Designing a minibinder against an Acetobacter N-acetyltransferase domain-containing protein

The binder covers a surface where acidic side chains lie among hydrophobic patches, mostly on helices and loops. The target is an N-acetyltransferase domain-containing protein from Acetobacter. All structures and outcomes here come from computation, not experiment.

Target sequence: MPHPPFTIRATRQEDVGQLPDLECSAAQSFKAHPDLAFLAQEPAAISVEEHSDCLAKQNSWVVVDAAQTLWGFLCAETHGDTLHILELSVAQVAQGKGLGTALVREVCTQAQNRHYRRITLTTFDNVPWNRPFYEKLGFVKTVPTQQDGFLLDILQEEAAFGFLPGMRCVMQKLLAG

Starting binder, 69 residues: MDWLERVLANYTLEELEETAEILRGRPLTRSGRRYGRAFARAVIRYSDNPEIKARMREILREHFGIELD

In silico complex, binder last:
Amino acid sequence: MPHPPFTIRATRQEDVGQLPDLECSAAQSFKAHPDLAFLAQEPAAISVEEHSDCLAKQNSWVVVDAAQTLWGFLCAETHGDTLHILELSVAQVAQGKGLGTALVREVCTQAQNRHYRRITLTTFDNVPWNRPFYEKLGFVKTVPTQQDGFLLDILQEEAAFGFLPGMRCVMQKLLAG
Amino acid sequence: MDWLERVLANYTLEELEETAEILRGRPLTRSGRRYGRAFARAVIRYSDNPEIKARMREILREHFGIELD
Repeated sequence: MPHPPFTIRATRQEDVGQLPDLECSAAQSFKAHPDLAFLAQEPAAISVEEHSDCLAKQNSWVVVDAAQTLWGFLCAETHGDTLHILELSVAQVAQGKGLGTALVREVCTQAQNRHYRRITLTTFDNVPWNRPFYEKLGFVKTVPTQQDGFLLDILQEEAAFGFLPGMRCVMQKLLAG
Repeated sequence: MDWLERVLANYTLEELEETAEILRGRPLTRSGRRYGRAFARAVIRYSDNPEIKARMREILREHFGIELD
């Protein structure tokens, strides 16, 4: 049971081992969507090694409660002047408490302080907790150009790996320069 | 039967070969690696075609460095 208040902090090495299971917990929400239910059964959890890589580049954050229990994370990777969110997860029992919003807002602040031009992500276009969630945080749906090679690569890969055309979209938030 | 099971019942060797060609062209992004291994596991779990399952296990081994039972 989560025990407020909640705080956002940088991920520590000792947190990393818990993060794949936390992501699997969050992925259970996909059961409610027949087109996405396979993600609850075959989660695309970021590995401990992948989390450690994000942490080493200072691109990993957690939300903790008063008891220092982890309830969510955000990890990202740098692509030049773009910070690309790889995953935002909040444990299923802790959802609906504004924790995802708090994680994204912290990352936007960090990205601005580090002089990134923008934050990007891919998400499901018509899922109520995906695109509309990011729109409320100032992200806009965009179509990547040839200058966005890594985003085009991600979309191509998602299409090859079972996502029907139009299921996924790129969103970005331009940062004040 | 959910959407994924319906899609995977119709997944073909031609589609799998097109996927393998993309993989030979460049290293996957980190996003592609995570969704690729989840998709491959789903194909292996749900496909009724032993040749497709065997090819997907080979793709996991060759391009993702993953060995499934």

Each mutant is made from, and compared with, the working design, the best binder so far. Mutations always refer to the binder.

Is binding lost with Ile22Arg, Arg26Met and Arg41His? Prediction: Yes, it declines sharply. Ile22 had rested against target Gln156, and Arg26 had formed salt bridges with target Asp153 and Glu157. The mutant cannot be placed reliably, leaving the cause unclear.

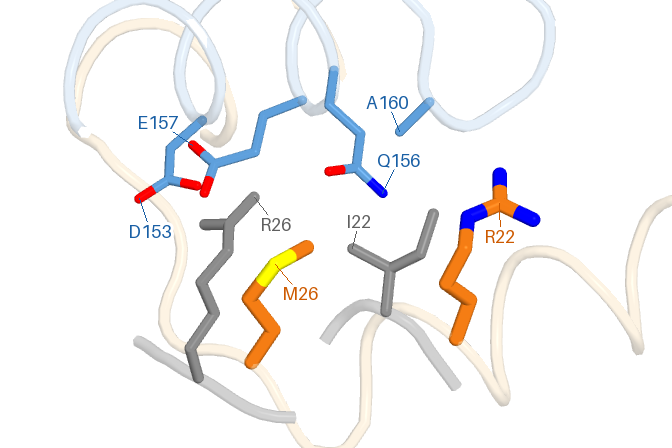
Arg26Met and Ile22Arg near target Asp153, Gln156 and Glu157, with old side chains gray, new ones orange and target residues blue. In every panel, a dashed line is a polar contact in that particular model; the text follows the consensus of the predictions, so the two can differ.

Do Tyr35Leu, Arg37Tyr and Phe39Ile disrupt association with the target? Prediction: Yes, severely, and no dependable bound structure emerges. The third helix gives up aromatic rings that met target Phe163 and Phe161, plus a salt bridge to target Glu50. Any of these losses could matter.

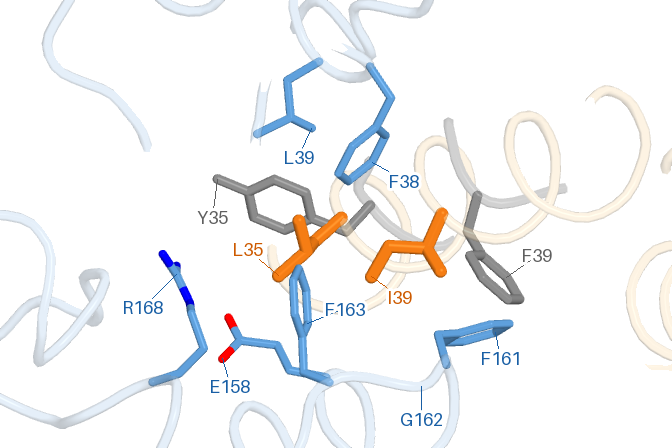
Tyr35Leu and Phe39Ile near target Phe161, Gly162 and Phe163.

Do Thr19Leu, Ile22Phe and Arg26Trp strengthen binding? Prediction: Yes, they do. Leu19 and Phe22 both reach target Ala160, and Phe22 also meets target Glu157. Trp26 forfeits the arginine's salt bridges but hydrogen-bonds to that glutamate. Broader packing plausibly outweighs the lost charge pairs. This becomes the working design.

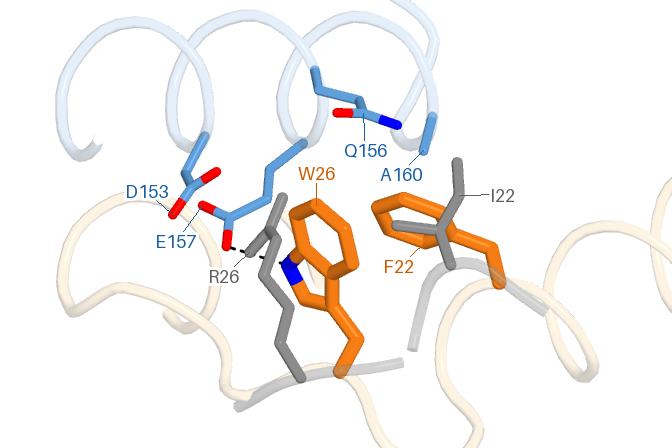
Arg26Trp and Ile22Phe near target Asp153, Gln156, Glu157 and Ala160.

Are Leu4Val, Leu19Arg and Arg45Asn a help, a hindrance or neither? Prediction: A major hindrance. The shorter Val4 loses target Phe38, Arg19 only grazes the patch at target Ala160 and Phe161, and Asn45 replaces a salt bridge to target Glu42 with a hydrogen bond. Both hydrophobic and charge matching appear to suffer.

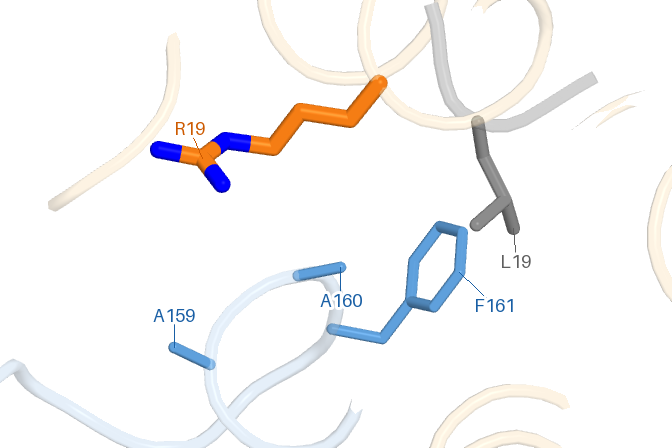
Leu19Arg near target Ala159, Ala160 and Phe161.

Is binding lost with Asp2Ser, Leu4Met and Trp26Arg? Prediction: No, it is gained. Ser2 hydrogen-bonds to the backbone of target Pro34, while Met4 keeps target Phe38 and bonds through its own backbone to target Asp35. Removing a negative charge near that aspartate may also help. The restored Arg26 makes little contact. All three mutations carry forward.

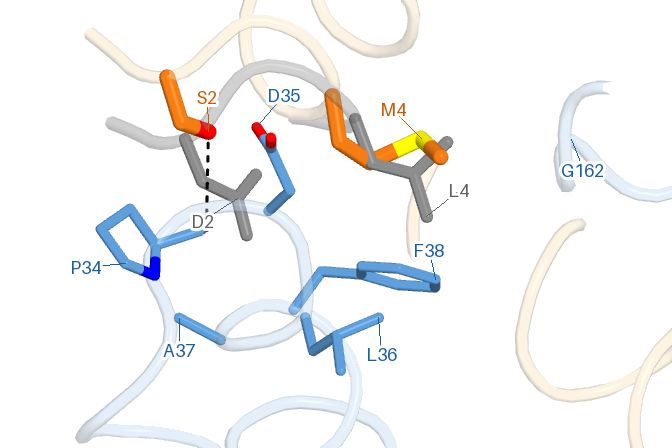
Leu4Met and Asp2Ser near target Pro34, Asp35 and Phe38.

Do Ser2Ile, Phe22Leu and Leu23Met disrupt association? Prediction: Yes, greatly. Ile2 lacks a hydroxyl and loses the bond to target Pro34, and Leu22 merely brushes the target helix that the ring covered. Met23 still meets target Phe161, so the other two mutations seem likelier causes.

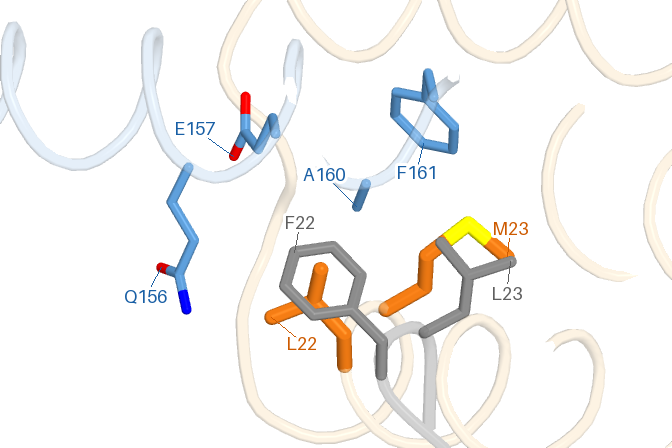
Phe22Leu and Leu23Met near target Gln156, Ala160 and Phe161.

Do Gly32Trp, Arg34Val and Arg45Thr strengthen binding? Prediction: No, it gets much weaker, with no trustworthy placement. The arginines had paired with target Glu23, Glu87 and Glu42. The backbone of Gly32 had bonded to target Glu157, a close approach that tryptophan might obstruct.

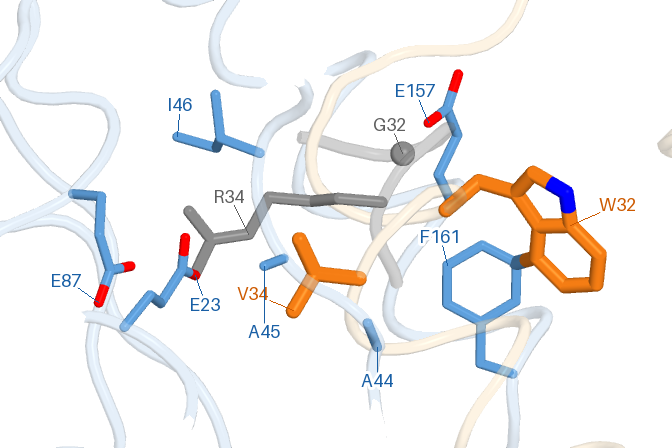
Arg34Val and Gly32Trp near target Glu23, Glu87 and Glu157.

What is the verdict on Ser2Arg, Met4Lys and Gly36Phe? Prediction: A large hindrance. The hydrogen bonds to target Pro34 and Asp35 disappear, and Lys4 leaves target Phe38, probably a poor partner for its charge. Phe36 gains packing against target Phe161, apparently too little to compensate.

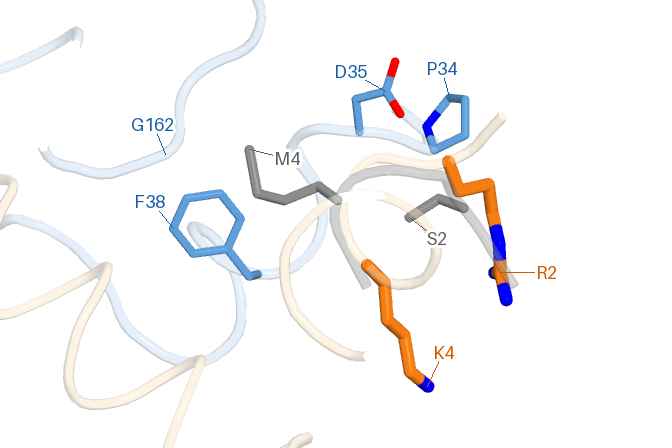
Met4Lys and Ser2Arg near target Pro34, Asp35 and Phe38.

Is binding lost with Leu19Ala, Tyr35Leu and Arg41Lys? Prediction: Yes, it falls steeply. Ala19 no longer reaches target Phe161, Leu35 trades target Ala44 for Glu158, and Lys41 stays against target Glu42. Poorer hydrophobic coverage is a plausible cause.

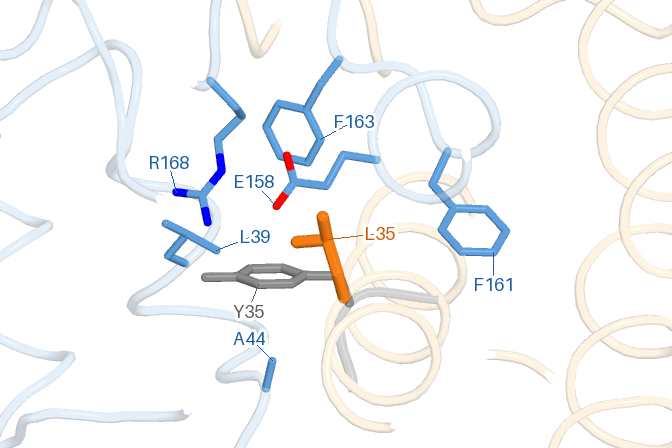
Tyr35Leu near target Ala44, Glu158 and Phe163.

Does Leu8Ile disrupt association? Prediction: No, it promotes it. Ile8 itself loses target Phe38, and the bonds from binder Ser2 and Met4 to target Pro34 and Asp35 go too. However, binder Trp3 gains a backbone-to-backbone hydrogen bond with target Asp35 and settles against target Leu36 and Leu39. The benefit seems indirect, through a reseated first helix. Ile8 joins the working design.

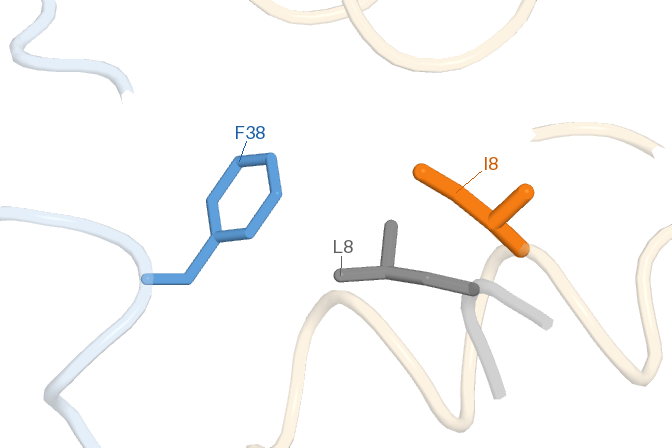
Leu8Ile near target Phe38.

Do Arg30Lys, Arg34Lys and Arg37Asn strengthen binding? Prediction: No, it weakens greatly. Both lysines form salt bridges, but the arginines' hydrogen bonds to the target backbone at Ala44, Ala45 and Leu86 vanish, and Asn37 makes no lasting contact. Charge alone may be insufficient here, since arginine's broad tip can bond in several directions.

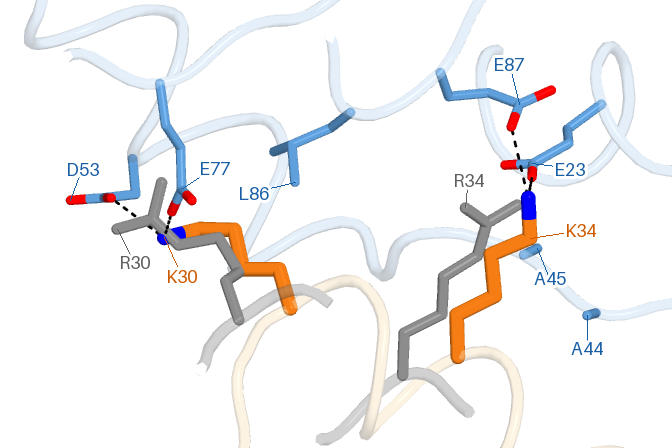
Arg34Lys and Arg30Lys near target Glu23, Asp53, Glu77 and Glu87.

Do Met4Tyr, Thr29Ser and Tyr46Arg help, hinder or do neither? Prediction: They hinder badly. Tyr4 keeps methionine's partners. Ser29 retains the hydrogen bonds to target Glu157 but, a methyl group smaller, loses target Ile154. Arg46 abandons target Phe38, Gln41 and Glu42. These losses may add up.

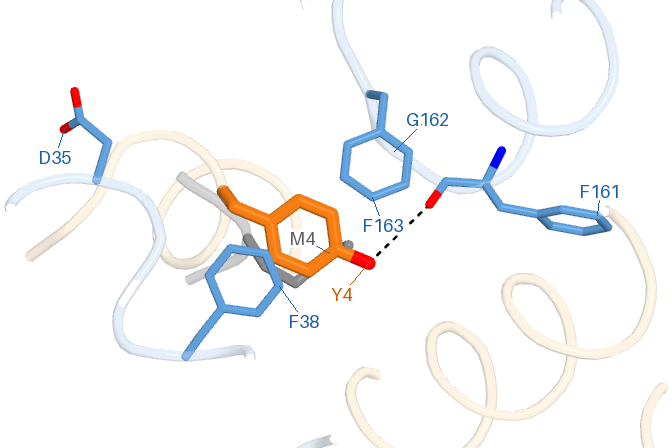
Met4Tyr near target Phe38 and Gly162.

Is binding lost with Phe22Ile? Prediction: Yes, it declines. Isoleucine keeps target Gln156 but misses Glu157 and Ala160, and new contacts from binder Arg26 do not make up the difference. This lone reversion supports a contribution from Phe22, probably through its broad ring.

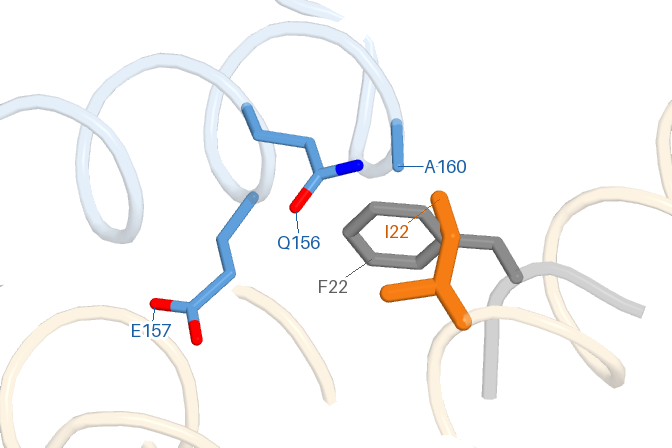
Phe22Ile near target Gln156, Glu157 and Ala160.

Do Leu19Phe, Phe22Tyr and Leu28Thr disrupt association? Prediction: Yes, severely. Phe19 keeps the same partners, while Tyr22 hydrogen-bonds to target Gln156 but loses Glu157. The small, polar Thr28 loses target Phe161, which may loosen the binder's loop.

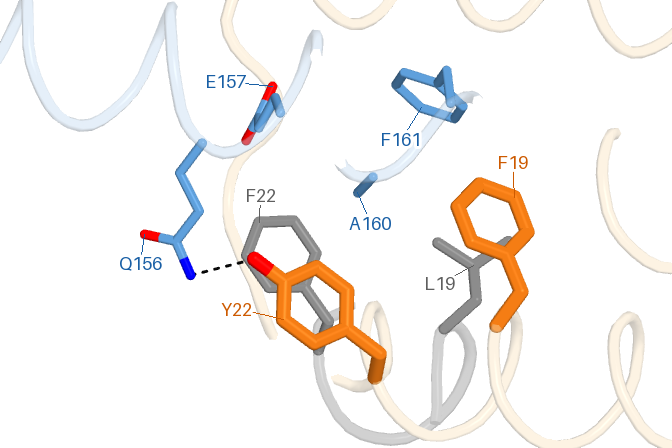
Phe22Tyr and Leu19Phe near target Gln156, Ala160 and Phe161.

Do Glu5Lys, Leu28Ile and Ala42Val strengthen binding? Prediction: No, it becomes far weaker. Lys5 finds no stable partner, Ile28 loses target Phe161, and Val42 shifts from target Phe38 to Glu42. Both latter residues remain hydrophobic, suggesting that shape matters too.

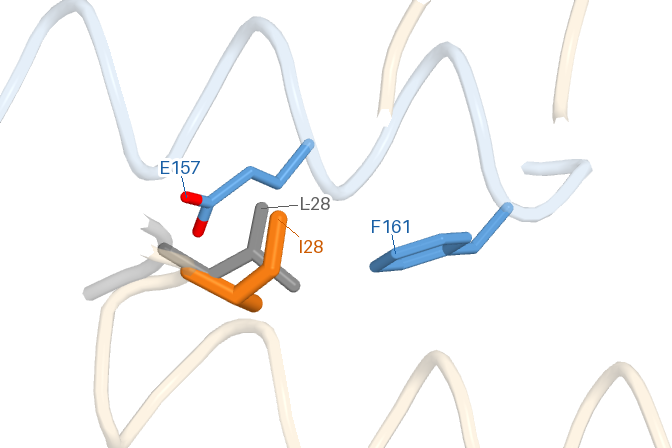
Leu28Ile near target Glu157 and Phe161.

Is Phe39Met a help, a hindrance or neither? Prediction: A major hindrance. Methionine keeps target Phe161 and adds Phe38 and Phe163, but loses Gly162. Binder Trp3 also loses its backbone pairing with target Asp35 and its packing against target Leu36 and Leu39. The rigid Phe39 ring may organize this region as a flexible chain cannot.

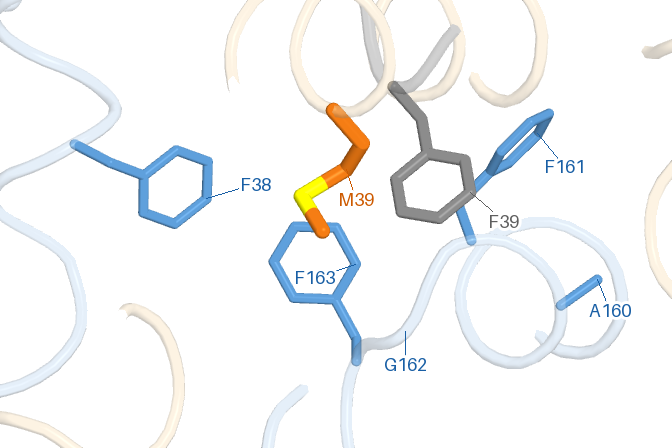
Phe39Met near target Phe38, Phe161, Gly162 and Phe163.

Is binding lost with Met4Asp, Leu28Gln and Ser31Met? Prediction: Yes, it drops sharply. Asp4 bonds to the target backbone at Ala37 and Phe38, and Met31 gains packing, but Gln28 loses target Phe161 and binder Trp3 loses its bonds to target Asp35. Polar groups at hydrophobic sites probably cost more than the new contacts return.

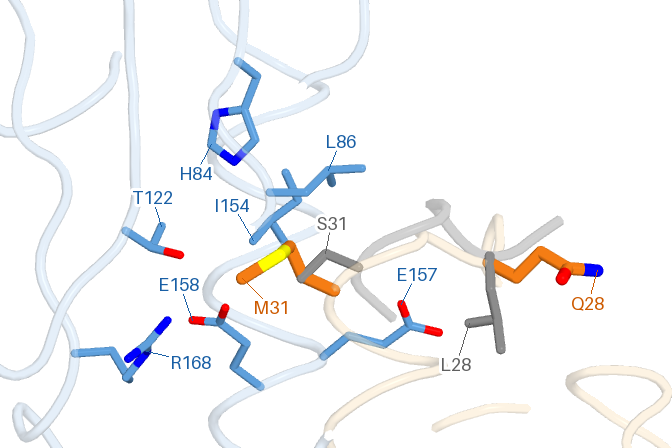
Ser31Met and Leu28Gln near target Leu86, Ile154, Glu157 and Glu158.

The best design overall carries Asp2Ser, Leu4Met, Leu8Ile, Thr19Leu and Ile22Phe. It is predicted to bind far better than the start, with a confidently modelled interface.

Final sequence: MSWMERVIANYTLEELEELAEFLRGRPLTRSGRRYGRAFARAVIRYSDNPEIKARMREILREHFGIELD

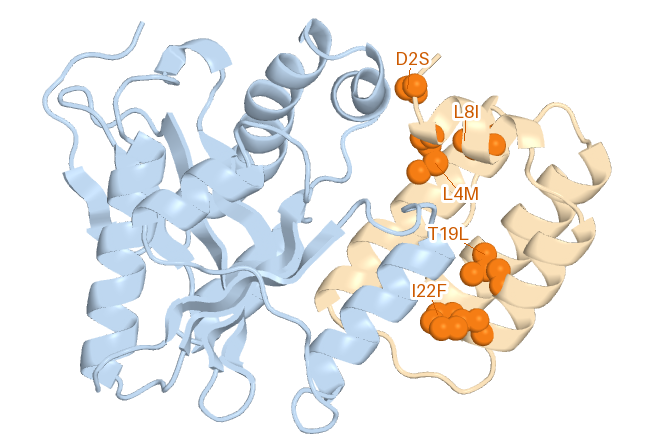
The final complex, with the target pale blue, the binder pale orange and side chains that differ from the start as orange spheres.

The predictions favor well-fitted hydrophobic cover around target Phe38, Ala160 and Phe161, supplied by binder Met4, Leu19, Phe22, Leu23, Leu28, Tyr35, Phe39 and Tyr46. Single mutations support phenylalanine at positions 22 and 39 and isoleucine at 8, which seems to help seat Trp3. The other preferences are inferred from contacts and grouped mutations, so they are less certain.

For the acidic surface, the predictions favor binder arginines at 30, 34, 37 and 45, with those at 34 and 37 also bonding to the target backbone. They favor binder Thr29 and Gly32 against target Glu157, and a small polar residue at binder position 2. They argue against charged or polar replacements at binder positions 4, 19 and 28, against giving up the interface's aromatic rings, and against assuming that similar charge or hydrophobicity makes side chains interchangeable.